# Reading a nanobody interface on a bacterial endonuclease domain

The surface this binder covers is a largely hydrophobic helix face, along with nearby loop and strand residues, on a bacterial PD(D/E)XK endonuclease domain-containing protein. The binder is a nanobody (VHH). Every structure and binding outcome here comes from computation, and none has been measured.

Target sequence: MYHHTKNKGDVGVGFVIADLMSKGIHVCLPISEHLPFDLIAVYPEGRLSRLSVKYRSVTKGRIEVGFKSTYSTSKGISVVPIDKYMVDAIAIYCPDTKEVYYVDHHKFNTSVILRIDPPMNNQTKGVNFARNFRDPFDL

Starting nanobody: QVQLQESGGGLVQAGGSLRLSCAASGSTSSIIGMGWYRQAPGKQRELVAVIVDGLINYADSVKGRFTISRDNAKNTVYLQMDSLRPEDTAVYYCNALTLSGDRGMYWGQGTQVTVSS

Backbone model:
């Protein structure tokens, strides 16, 4: 296959792998394409975390992350909620900041908004700043 | 299967330059990303630079000094290292990632870079 895998999902996975490994976290890649996660992070203490990877640009000073998966069917594209039992966290690559962000989606409903620094005003209560989601050890 | 061959390491004085090369062979059409990592004695391997589908990222410690590039016709990735510092001393490893076909991460054997003060 010459060029069938140039998609944003694969780019996101590549950068998440690089970020995890740069932080001393090993990675296992599934052979199966039927799993609801893209990789397994292996922490130095032995903990495993199943990660779903997203590729998201900045829009209006923030990164908007919906907790859903997209897959192809015989009828076209299907969108379903991320499996809360099979996925431990979400990793987001943002090409605009060139950073990876790590979110425990169980702490939120169906989405989260990550705001880019610096703040636009003095309101900080209830705000999820993107800079606070950069450490995969916080998961 | 992907095989990686690094070259271009050596001894250089602080402030000098080196250019590393990494040639990929085998199932190279499946490579989505290539990059450079380094490991100093007693430290964990750390990212230096990575290209994934034409998008580039650098470690903060090398931004503005190192430049990664890829020649797709030669299946070769390069790391131009300028303004070298003693803390850049390490074994540098080329890395390739495949996500379609044969899924895997592949490593070269490494090339020593030594920057004398």
């Amino acid at each position: 296959m010459y060029h069938h895998t140039k998609n944003k999902g694969d780019v996101g996975v590549g950068f998440v792998i690089a970020d995890l490994m740069s932080k001393g976290i090993h990675v296992c890649l599934p052979i199966s394409e039927h799993l609801p996660f893209d990789l397994i992070a292996v922490y130095p203490e032995g903990r495993l975390s199943r990660l779903s990877v997203k590729y998201r640009s900045v829009t209006k000073g923030r990164i908007e992350v919906g907790f859903k998966s997209t897959y192809s069917t015989s009828k076209g594209i299907s969108v379903v909620p991320i499996d809360k039992y099979m996925v431990d966290a979400i990793a987001i690559y943002c090409p605009d900041t060139k950073e990876v962000y790590y979110v425990d989606h169980h702490k939120f409903n169906t989405s989260v908004i990550l705001r880019i620094d610096p703040p636009m005003n003095n309101q900080t209560k209830g705000v999820n700043f993107a800079r606070n989601f950069r450490d995969p050890f916080d998961l | 299967q992907v095989q990686l061959q690094e070259s271009g390491g050596g001894l250089v004085q602080a402030g000098g330059s080196l250019r590393l090369s990494c040639a990929a062979s085998g199932s190279t059409s499946s490579i989505i990303g290539m990059g450079w990592y380094r490991q100093a004695p007693g430290k964990q391997r750390e990212l230096v630079a990575v290209i994934v589908d034409g998008l580039i990222n650098y470690a903060d410690s090398v931004k503005g000094r190192f430049t990664i590039s890829r020649d797709n016709a030669k299946n070769t990735v390069y790391l131009q290292m300028d303004s070298l510092r003693p803390e850049d001393t390490a074994v540098y490893y080329c890395n390739a990632l495949t996500l379609s076909g044969d899924r895997g991460m592949y490593w070269g054997q490494g090339t020593q870079v030594t920057v004398s003060s």

Residues are numbered sequentially along each chain, without an antibody numbering scheme. Each design mutates the parent, meaning the best design up to that point.

At the start, the nanobody's CDR2 lies against target V11, G14 and F15, while its CDR3 covers target D10, V13, I17 and M21. Binder I32 in CDR1 also touches target D10. From the framework, Y37 and W107 meet target M21, and L47 meets target A18.

## V52R and S100D

What would you expect if V52R and S100D were applied to the binder? Expect much weaker binding, according to the prediction.

In the parent, V52 of CDR2 nestles against target V11, G14 and F15, while S100 of CDR3 has no consistent partner. The mutant cannot be placed reliably on the target. A long, charged arginine seems ill suited to that close, nonpolar spot, although the new aspartate may contribute too.

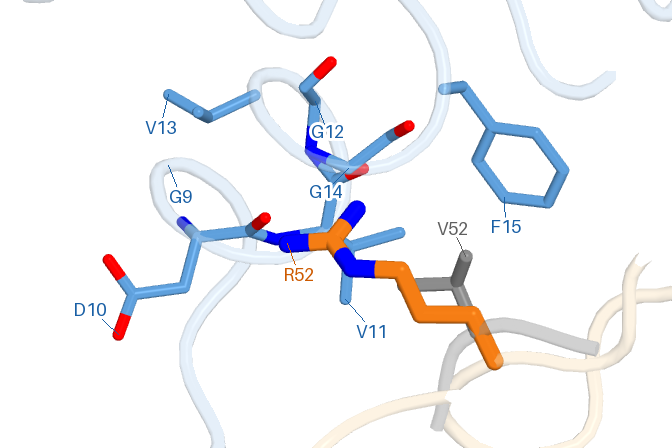
V52R is overlaid on the parent's pose near target V11, G14 and F15, with the old side chain gray, the new one orange and target residues blue. Throughout, dashed lines are the polar contacts of just the one model drawn; some don't hold up in repeat predictions, and the text doesn't count them.

## L55I and S100Q

Do L55I and S100Q render the binder less effective? Yes, it is predicted to be less effective.

Binder L55, in CDR2, rests on target F15. Isoleucine keeps the size and hydrophobicity but branches closer to the backbone, while glutamine lengthens the unengaged binder position 100. No dependable bound structure emerges, so the contacts cannot say which mutation matters. The starting nanobody remains the parent.

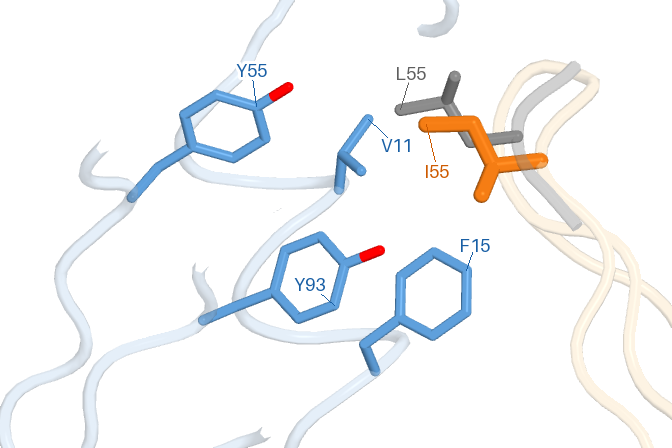
L55I is shown with target V11, F15, Y55 and Y93.

## D53M

Tell me if D53M compromises binding. Yes, modelled binding is compromised.

Binder D53 in CDR2 lies against target K6 and V11, and the mutant's placement is uncertain. Methionine might seem a natural partner for valine, but it removes a polar group beside a lysine. With only one mutation present, the loss belongs to D53M, and one possible reading is that this position prefers a polar tip.

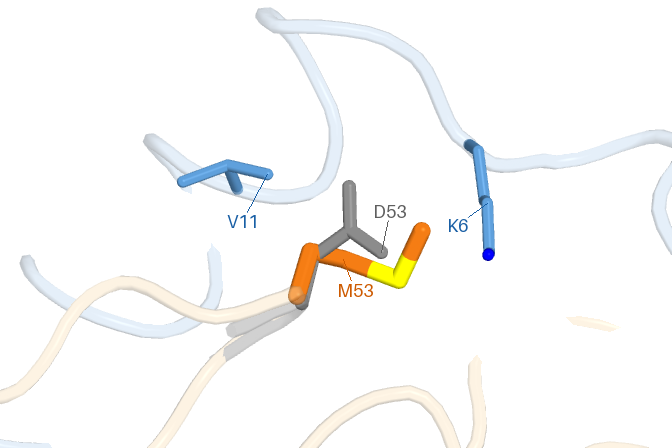
D53M is superimposed on the parent's pose beside target K6 and V11.

## L55P and S100T

Do L55P and S100T sacrifice binding strength? Yes, a great deal of predicted strength is sacrificed.

Proline shortens the binder side chain that covers target F15, removes a backbone NH and restricts how CDR2 can bend. Threonine adds just a methyl group at binder position 100. Proline is chemically the likelier culprit, but the pair gives no trustworthy complex in which to check.

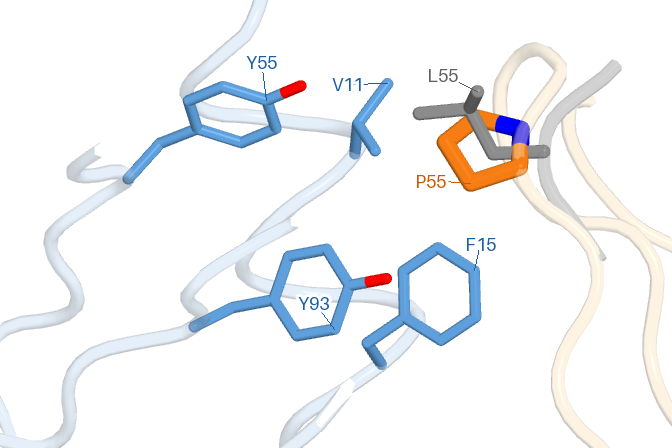
L55P is overlaid on the parent's pose near target V11, F15, Y55 and Y93.

## L99I and M105E

Would L99I and M105E be a step backward? Yes, computed binding worsens sharply.

Both mutations are in CDR3, where L99 leans on target D10 and V13, and M105 on target I17 and M21. The mutant has no well-defined binding position. Burying glutamate against nonpolar residues would cost it its surrounding water, which may explain the drop, though the altered branching at binder position 99 could also hurt.

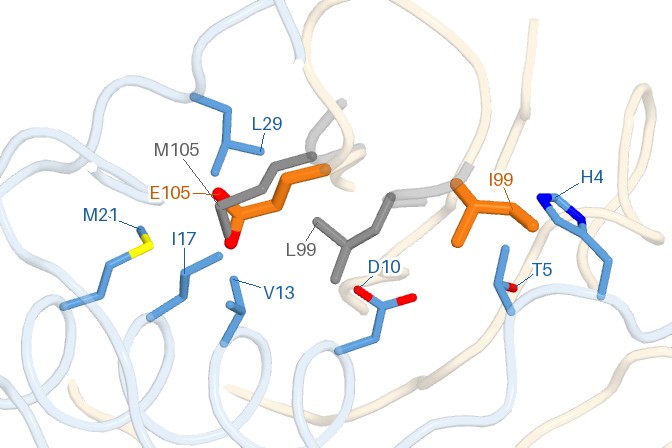
L99I and M105E are placed on the parent's pose near target D10, V13, I17 and M21.

## S29A and I56T

What would you expect from S29A together with I56T? Expect roughly unchanged binding in the model.

Binder S29 in CDR1 has no regular contact, whereas A29 makes a backbone hydrogen bond to target H4. In CDR2, T56 only grazes target F15 and K98, just as I56 does. Binder V50 also picks up target A18. These additions bring no clear benefit, a reminder that extra contacts need not improve a design. Neither mutation is kept.

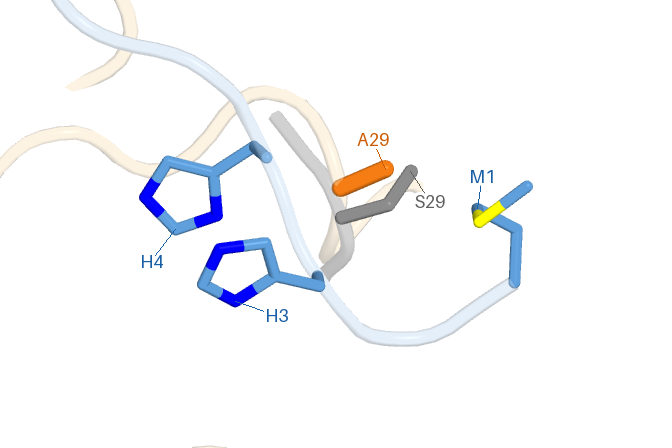
S29A appears with target M1, H3 and H4.

## L55W and N57Q

Do L55W and N57Q make the binder less effective? Yes, far less effective by prediction.

In the parent, both CDR2 residues touch target F15, and N57 also hydrogen bonds to the backbone of target K98. Tryptophan is much bulkier than leucine, and glutamine holds its amide one carbon farther out than asparagine. Crowding around target F15 is plausible, but the mutant's bound arrangement is too uncertain to confirm it.

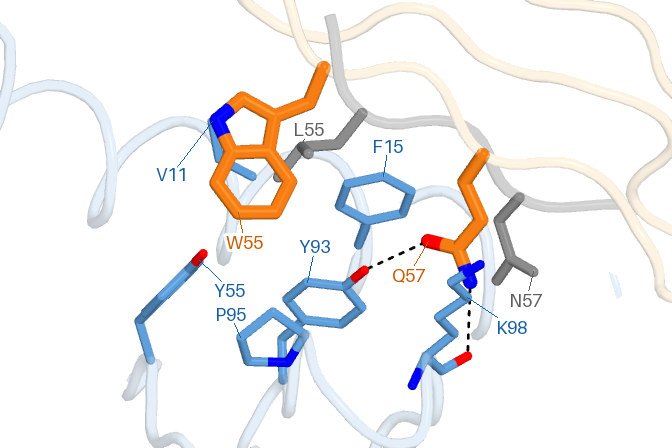
L55W and N57Q are shown near target V11, F15, Y93 and K98.

## N57Q and S100T

Tell me if N57Q with S100T compromises binding. Yes, binding is expected to suffer.

Again no reliable complex forms in the model. Hydrogen bonds depend on distance and angle, so the longer binder side chain may miss the backbone of target K98. Still, both mutations have appeared only in pairs, and neither can be blamed alone.

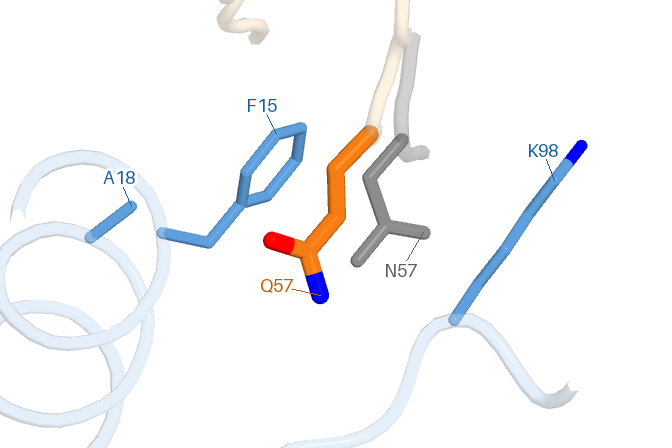
N57Q is shown beside target F15, A18 and K98.

## V52E and L99Y

Do V52E and L99Y sacrifice binding strength? Yes, the predicted loss is large.

Glutamate replaces the binder valine facing target V11, G14 and F15, and a tyrosine ring replaces the leucine facing target D10 and V13. The model cannot settle on a placement. Designs with either charge at binder position 52 have now fared badly, consistent with a need for a compact, nonpolar residue, though each carries a second mutation.

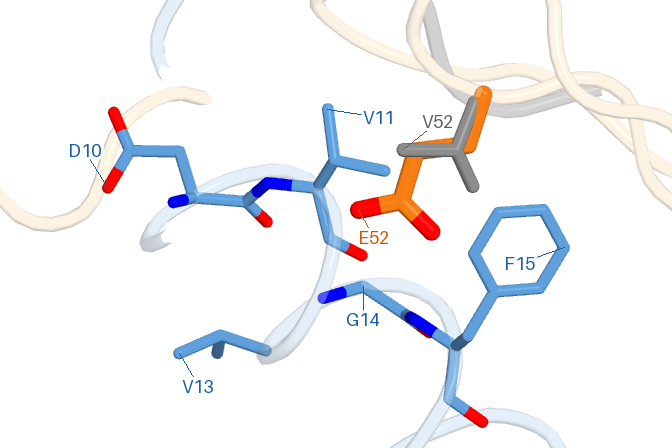
V52E is superimposed on the parent's pose near target V11, G14 and F15.

## L99Q and S100E

Would L99Q and S100E be a step backward? Yes, a long step backward in predicted binding.

The mutant again lacks a credible bound structure. Glutamine offers target V13 a less hydrophobic partner than leucine does, and the glutamate brings negative charge into a binder loop that passes target D10. Either effect could contribute.

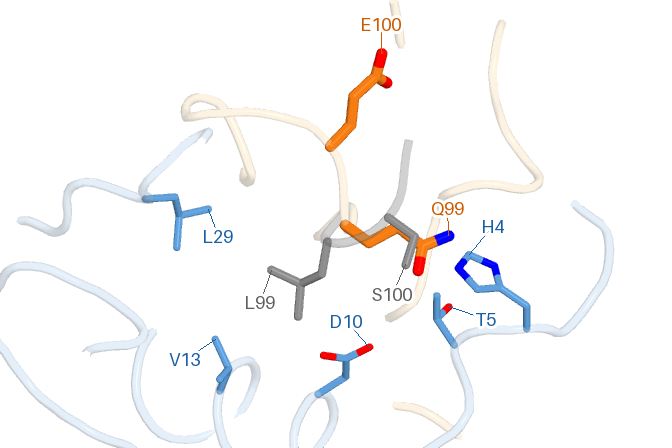
L99Q and S100E are overlaid on the parent's pose near target D10, V13 and L29.

## D53V and L99V

What would you expect with D53V and L99V? Expect far weaker binding, the computation suggests.

Valine removes the binder's polar group near target K6 and shortens its reach toward target D10 and V13. Where this mutant sits is unresolved. Designs with isoleucine, tyrosine, glutamine or valine at binder position 99 have all done poorly, hinting that leucine's shape matters, although none tests that position alone. The parent is still the starting nanobody.

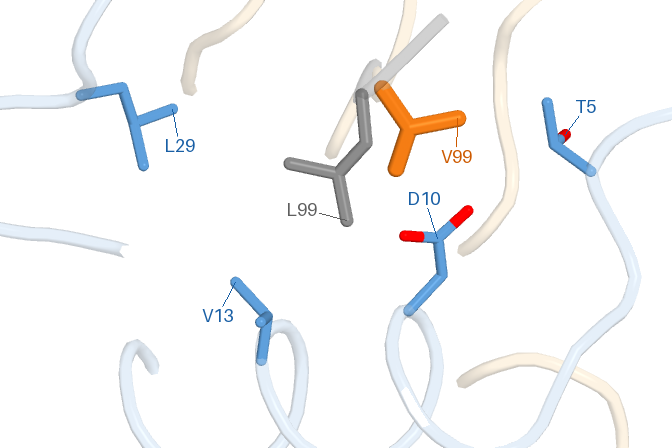
L99V is placed on the parent's pose near target T5, D10, V13 and L29.

## G33A and M105I

Do G33A and M105I render the binder less effective? No, it is predicted to be more effective.

In CDR3, M105 touches target I17 and M21, whereas I105 keeps M21 and reaches target V27 and L29. Binder L47 loses its contact with target A18. Isoleucine plausibly fits this hydrophobic patch better, which also agrees with the poor showing of the glutamate design. Binder position 33 in CDR1 makes no lasting contact either way, but alanine could help by stiffening the backbone, so the credit cannot be divided. Both mutations enter the parent.

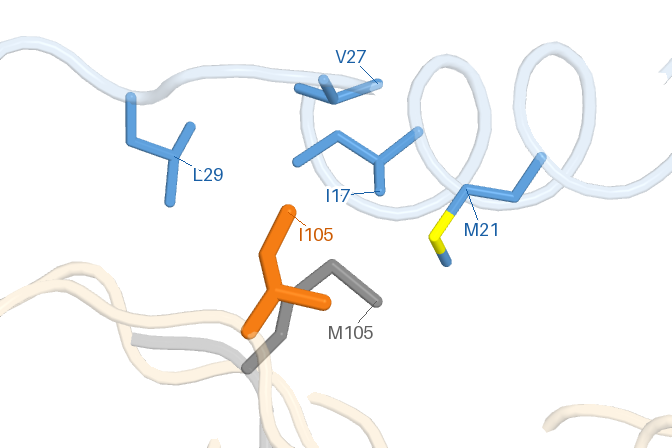
M105I is shown with target I17, M21, V27 and L29.

## D53Q

Tell me if D53Q compromises binding. It doesn't; it strengthens predicted binding.

In this parent, binder D53 touches only target V11, and Q53 does the same, so the contacts leave the gain unexplained. Glutamine drops the charge but remains polar, unlike the methionine and valine tried on the earlier parent. A neutral polar tip may therefore suit this spot. D53Q is carried forward.

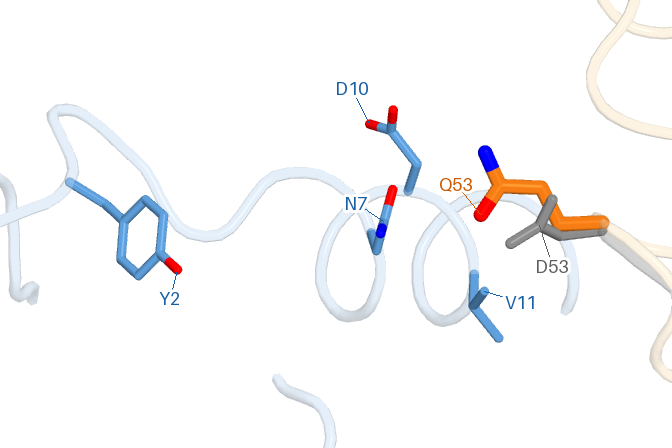
D53Q is shown near target Y2, N7, D10 and V11.

## L55I and R103K

Do L55I and R103K sacrifice binding strength? No, computed strength improves.

Binder L55 now lies against target V11 and F15, and I55 retains both. In CDR3, K103 preserves arginine's hydrogen bond to the backbone of target P30 and adds contact with target L29, probably through its hydrocarbon stem. Binder I32 loses touch with target D10.

The new contact points toward the lysine, but neither mutation is isolated. L55I also appeared in a design predicted to be weaker, with a different partner and parent, so a pair's result is no verdict on each member. Both mutations join the parent.

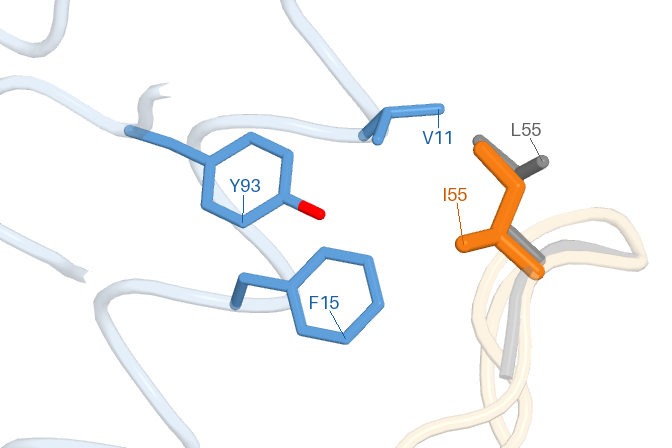
L55I appears with target V11, F15 and Y93.

## I55P

Would I55P be a step backward? Yes, predicted binding worsens greatly.

Binder I55 spans target V11 and F15, while P55 keeps only F15. This single mutation shows that proline is itself costly here, in line with the earlier L55P design. Lost packing and a constrained CDR2 backbone are both plausible causes. The parent keeps isoleucine.

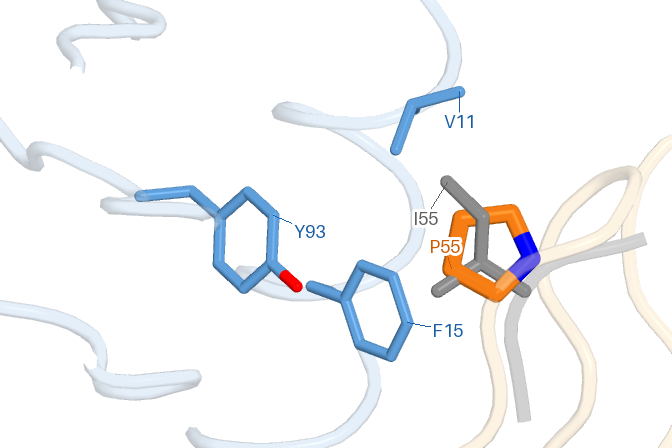
I55P is shown beside target V11, F15 and Y93.

## What this target wants from a binder

The best design carries G33A, D53Q, L55I, R103K and M105I. Its interface is modelled with confidence, and its predicted binding is far better than that of the starting nanobody.

Final nanobody: QVQLQESGGGLVQAGGSLRLSCAASGSTSSIIAMGWYRQAPGKQRELVAVIVQGIINYADSVKGRFTISRDNAKNTVYLQMDSLRPEDTAVYYCNALTLSGDKGIYWGQGTQVTVSS

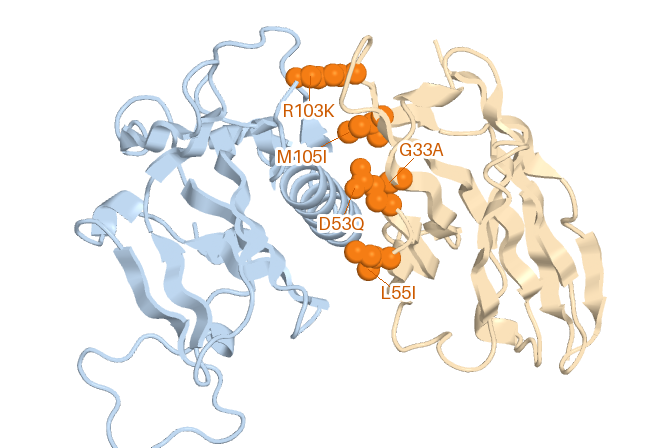
The whole final complex shows the target in pale blue and the binder in pale orange, with side chains that differ from the start as orange spheres.

The predictions favor compact aliphatic side chains along the target helix. In CDR2, binder V50, V52 and I55 surround target F15, with the last two also covering target V11. Beside them, neutral, polar glutamine is the favored residue at binder position 53.

In CDR3, they favor keeping L97 against target I17 and L99 against target D10, V13 and L29. The best design has isoleucine at binder position 105 to meet target M21 and V27, and lysine at 103 to touch target L29 and hydrogen bond to the backbone of P30. Framework Y37 and W107, never mutated here, complete the cover over target M21.

The clearest changes to avoid are proline at binder position 55 and methionine at 53, each tested alone. On the less direct evidence of paired mutations, the predictions also disfavor charge at binder positions 52 and 105, tryptophan at 55, glutamine at 57, and replacing L99 or S100.